# Redesigning a minibinder against ribosomal protein bS16

The target is small ribosomal subunit protein bS16 from Francisella tularensis subsp. tularensis.

Target sequence: MVVIRMARGGAKKRPFYRIVVADKRSPRDGRFIEKLGFFNPLAKGGEERLKLDVAKAEAWLAKGAQPSDRVASLIKEAKKAA

Starting binder sequence: HDHEEDIEDAIEDIRLIIEGMIRRIREVLREAAKKGKLGSAKVIEKIRSIIRIYILVIISVIEDLIERAQ

A model of the two together, with the target as the first chain:
Amino acid sequence: MVVIRMARGGAKKRPFYRIVVADKRSPRDGRFIEKLGFFNPLAKGGEERLKLDVAKAEAWLAKGAQPSDRVASLIKEAKKAA
Amino acid sequence: HDHEEDIEDAIEDIRLIIEGMIRRIREVLREAAKKGKLGSAKVIEKIRSIIRIYILVIISVIEDLIERAQ
């Protein structure tokens, strides 16, 4: 089953989140099929805080990928900002 | 066995996310004040959007912690 979920990257005390397409059986912070974007809670000044390729996300949803509830809401928010 | 280290790591992540949210809200409010737009509907909606996004991420951190504990 293909899912779209948030995966923690970064280091200790440096949280950084990737939004990824992955197989459900894969570890959340492991292998993934495709990176759709990121959320950087530590972004400052002009640094991009949220980046999400909405077109790619919607293409995966059309193929039957299952987003987590948080990712589904995040995609909705990203569409508003577009 | 207990998951104390995982809980502490998640709490630290949440603290840092909240600090980032506050920093972003401060930036938006300061910019709006410079433009004389404090209290405008656009500024309020921007702050609501910031809060929604940051809360979604915080909830995801908590859900991941709970999933690992199972």

All structures and outcomes here come from computation, not from an assay.

## Trial 1

Variant R24D+Y54I+E63Y is predicted to bind about as well as the starting design. Binder Asp24 replaces a like-charge pairing with a salt bridge to target Arg49. Binder Ile54 keeps target Phe39 but loses Pro41 and Arg49, while binder Tyr63 rests on target Arg70 without the old salt bridge. Gains and losses may cancel. The starting design remains the incumbent.

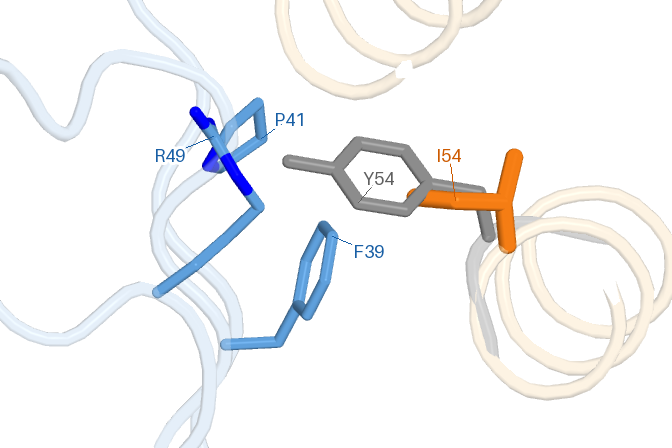
Y54I beside target Phe39, Pro41 and Arg49, with the old side chain gray, the new one orange and target residues blue. The close-ups each come from a single predicted structure, whose polar contacts are dashed; the text follows the consensus of the predictions, so the two can differ.

## Trial 2

With E12S, predicted binding holds steady. Binder position 12 only grazes target Lys13 as either glutamate or serine, so its charge probably contributes little. The incumbent stays.

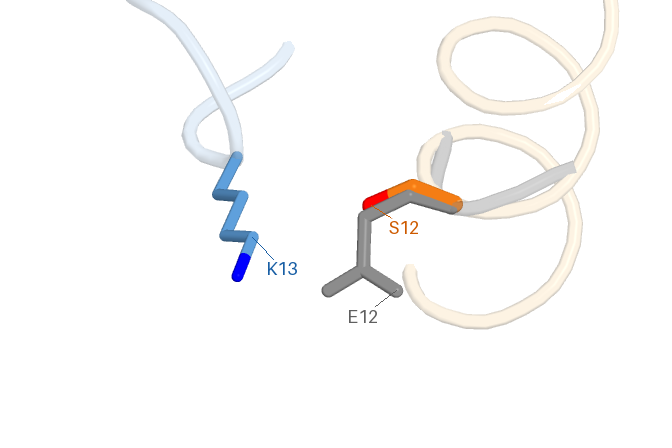
E12S beside target Lys13.

## Trial 3

My read on the prediction for R24E: probably no real difference in affinity. Binder Glu24 lies against target Arg49, as the arginine did, and adds a salt bridge. Other contacts shift, with binder Tyr54 no longer packing against that same arginine. Complementary charge here seems insufficient by itself, and the change is dropped.

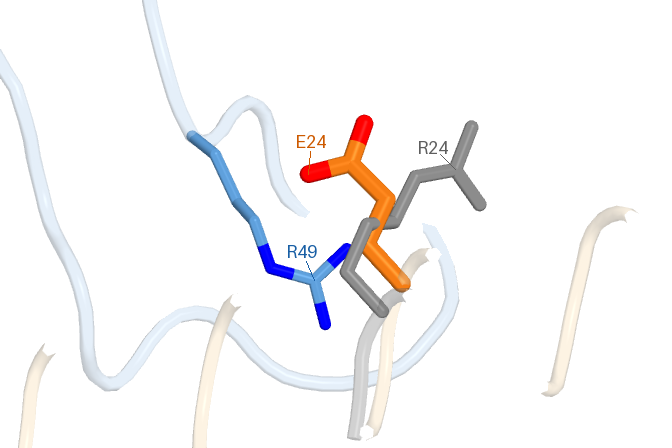
R24E beside target Arg49.

## Trial 4

I17M+R24Q+L56D is worth a look, because it impairs modelled binding. Binder Met17 retains target Tyr17 and Pro41, and binder Gln24 hydrogen-bonds to target Arg49 and the Ala43 backbone. Binder Asp56 trades leucine's packing against target Arg70 and Ser73 for a salt bridge and a hydrogen bond. These may not repay the cost of stripping water from a carboxylate, though no change is isolated. The incumbent stays.

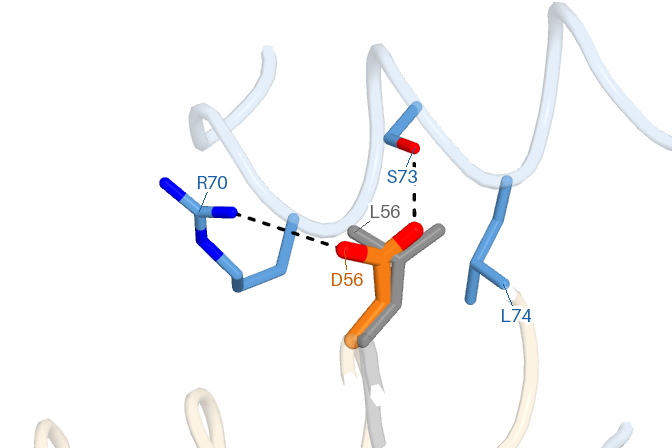
L56D among target Arg70, Ser73 and Leu74.

## Trial 5

In the modelled complex, R24Y is an affinity-enhancing change. Binder Tyr24 lies against target Arg49 without arginine's repulsion. Binder Ile53 gains target Leu50, while binder Tyr54 lets go of target Arg49. Since glutamate also removes the repulsion without benefit, the aromatic ring is probably a better partner for the flat guanidinium group. This variant becomes the incumbent.

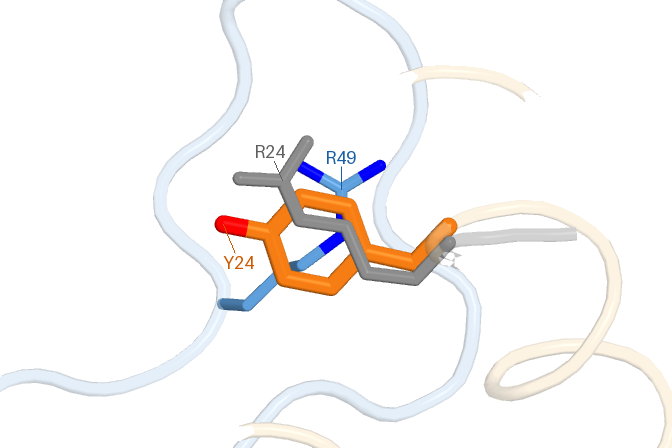
R24Y beside target Arg49.

## Trial 6

Under S49N+E63W+E67Y, predicted binding is far worse. Binder position 49 only brushes target Glu77 before and after. Binder Trp63 still meets target Arg70 and binder Tyr67 scarcely reaches target Arg28, but both salt bridges are gone. Trial 1 tolerates losing the first, so the double loss or the added bulk may be responsible. None of the changes is kept.

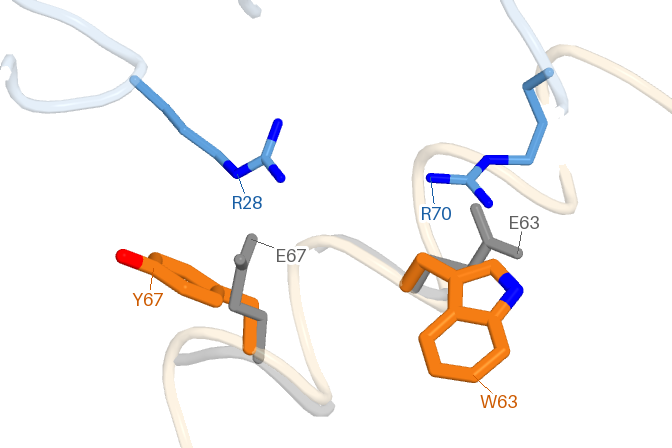
E63W+E67Y with target Arg28 and Arg70.

## Trial 7

Variant E27H+E63A behaves in the prediction as a severely compromised binder. Binder Glu27 and Glu63 form salt bridges with target Arg49 and Arg70, respectively, and neither replacement holds a lasting contact. Binder Leu16 and Ile17 also lose some packing. Releasing two distant anchors may loosen the whole interface, but their shares cannot be separated. The incumbent stays.

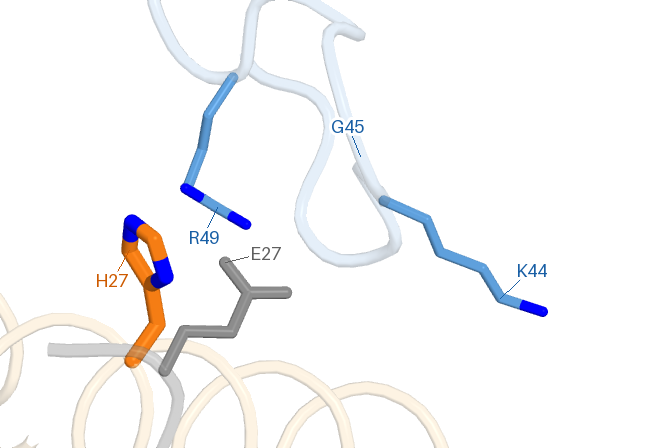
E27H near target Lys44, Gly45 and Arg49.

## Trial 8

With E12T+L56I+I59L, computed binding stays level. Binder Thr12 now rests against target Lys13. Binder Ile56 adds target Arg70 to its contacts with Ser73 and Leu74, and binder Leu59 meets target Arg70 as isoleucine did. The hydrophobic swaps are conservative, which may explain the tie. Nothing is carried forward.

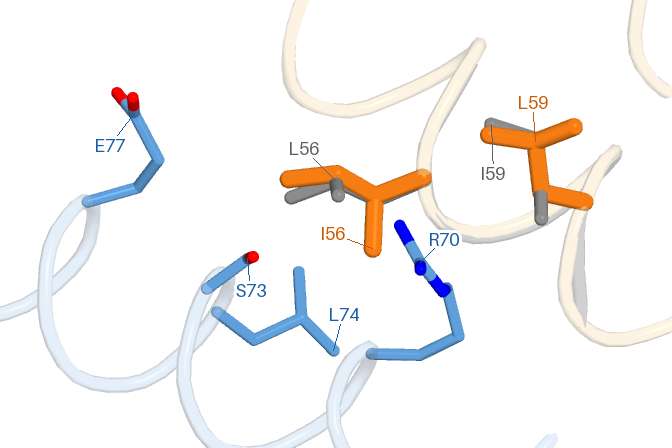
L56I+I59L with target Arg70, Ser73, Leu74 and Glu77.

## Trial 9

My read on E67W: probably no real difference in predicted affinity. Binder Trp67 lies against target Arg28 in place of the glutamate's salt bridge. That bridge alone appears replaceable, perhaps because the ring offers a cation–aromatic interaction. The incumbent stays.

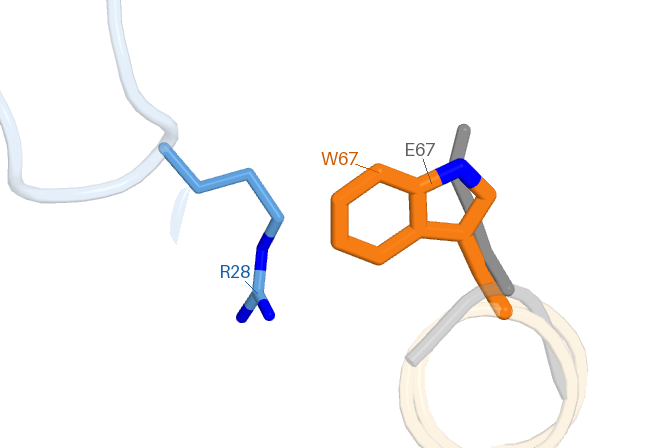
E67W beside target Arg28.

## Trial 10

I17L+R23E is worth a look, because it doesn't move predicted binding despite reversing a charge. Binder Leu17 preserves the contacts with target Tyr17 and Pro41. Binder Glu23 loses the arginine's contact with target Lys44, which suggests that contact matters little. Neither change is kept.

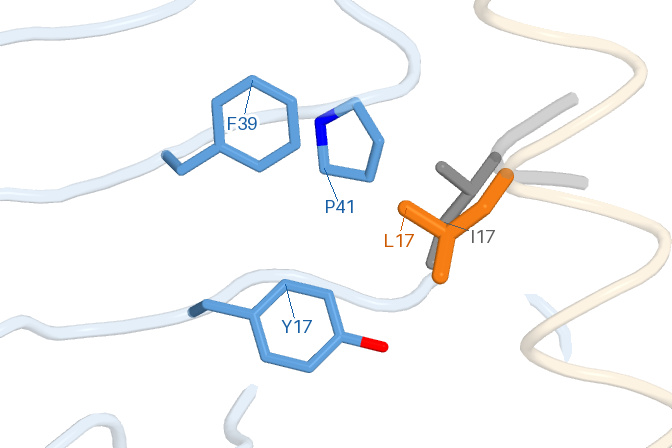
I17L among target Tyr17, Phe39 and Pro41.

## Trial 11

For the binder in complex with the target, D2S+L29R+S60D is predicted to enhance affinity. Binder positions 2 and 29 make no lasting target contact before or after. Where binder Ser60 meets only target Arg70, Asp60 also reaches target Met6 and forms a salt bridge with target Arg28. An acid between two arginines is the likeliest explanation, though the other changes could act indirectly. All three enter the incumbent.

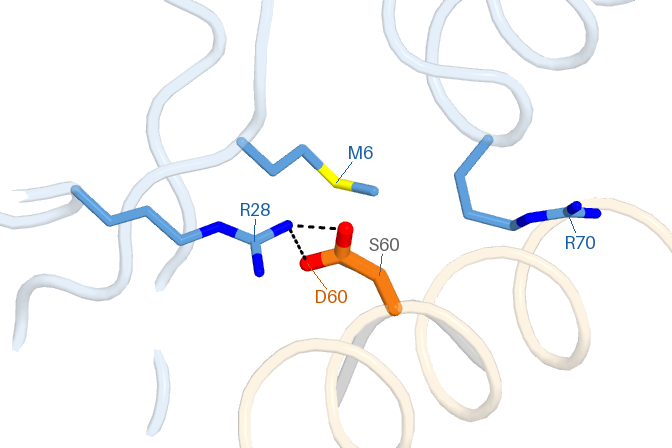
S60D among target Met6, Arg28 and Arg70.

## Trial 12

Under L56I+E63D, modelled binding is slightly better. Binder Ile56 keeps target Arg70 and Ser73 and adds Leu74, while binder Ile53 exchanges target Leu74 for Leu50. The shorter binder Asp63 gives up packing against target Arg70 but preserves the salt bridge. The fit may be a little closer, but neither change is isolated, and L56I is also part of the tie in trial 8. Both enter the incumbent.

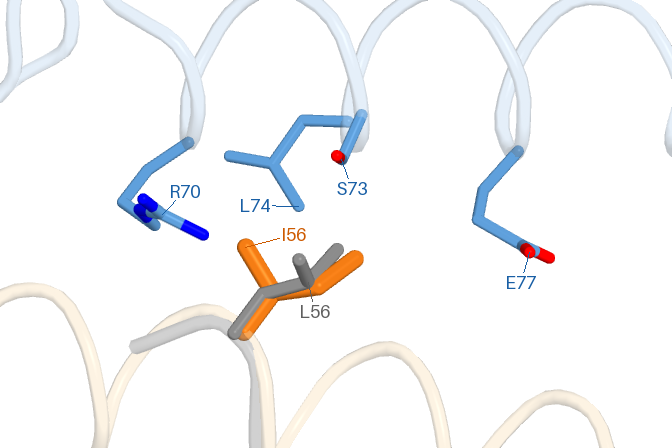
L56I with target Arg70, Ser73, Leu74 and Glu77.

## Trial 13

Variant D9W is computed to be a weaker binder than the incumbent. Binder Asp9 hardly reaches target Lys12, whereas Trp9 lies against target Arg8, Ala11 and Lys12. The added contacts do not explain the loss, although removing an acid near this basic patch may play a part. The change is dropped.

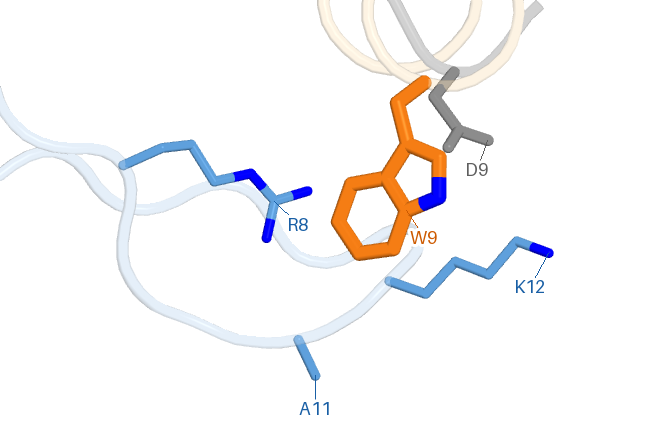
D9W near target Arg8, Ala11 and Lys12.

## Trial 14

With A33R+I59L, predicted binding holds steady. Binder position 33 has no persistent target contact in either form, and binder Leu59 maintains the packing against target Arg70. Binder Arg52 loses its salt bridge to target Glu77 at no evident net cost. The incumbent stays.

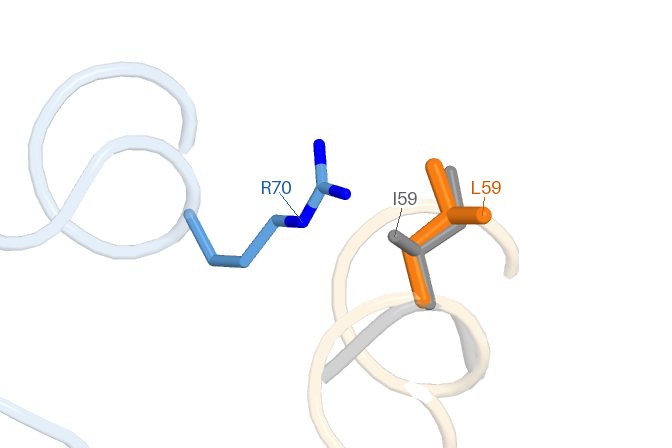
I59L beside target Arg70.

## Trial 15

My read on I17L: probably no real difference in modelled affinity. Binder Leu17 keeps target Pro41 but loses target Tyr17. Elsewhere, binder Glu27 loses its salt bridge to target Arg49, while binder Tyr54 gains hydrogen bonds to that arginine and the target's Pro41 backbone. These shifts may offset one another, and the change is not kept.

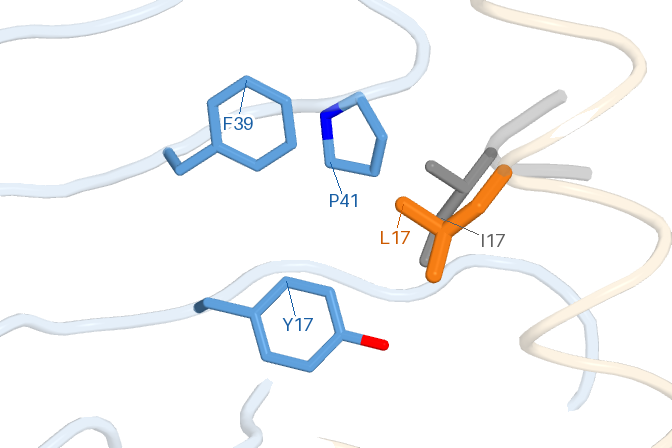
I17L with target Tyr17, Phe39 and Pro41.

## The final design and what the target wants

The best design is the incumbent from trial 12, carrying D2S+R24Y+L29R+L56I+S60D+E63D. It is predicted to bind far better than the starting design, and its interface is modelled with confidence.

Final binder sequence: HSHEEDIEDAIEDIRLIIEGMIRYIREVRREAAKKGKLGSAKVIEKIRSIIRIYIIVIIDVIDDLIERAQ

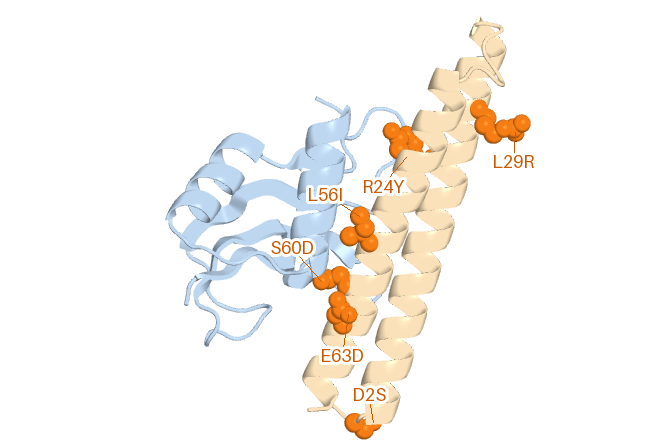
The whole final complex, with the target pale blue, the binder pale orange and side chains that differ from the start as orange spheres.

The predictions favor a hydrophobic center presented by both binder helices. Binder Ile17, Ile53, Tyr54, Val57 and Val61 cover the target surface formed by Met6, Tyr17, Phe39, Pro41 and Leu50. Binder Ile56 and Ile59 extend this packing to the target helix bearing Arg70. Either leucine or isoleucine is tolerated at binder positions 17, 56 and 59. At binder position 24, tyrosine against target Arg49 gives the only predicted gain traced to a single change.

Around this center, the predictions favor acids facing the target's arginines. Binder Asp13 pairs with target Arg8, binder Glu27 with target Arg49, and binder Asp63 with target Arg70, while binder Asp60, Asp64 and Glu67 gather around target Arg28. Some of these bridges can be lost singly, but both variants that remove the acid at binder position 63 along with another bridging acid fare far worse.

Beyond such paired losses, the predictions argue against tryptophan at binder position 9 and, less certainly, aspartate at position 56. An extra contact or salt bridge does not by itself ensure better predicted binding.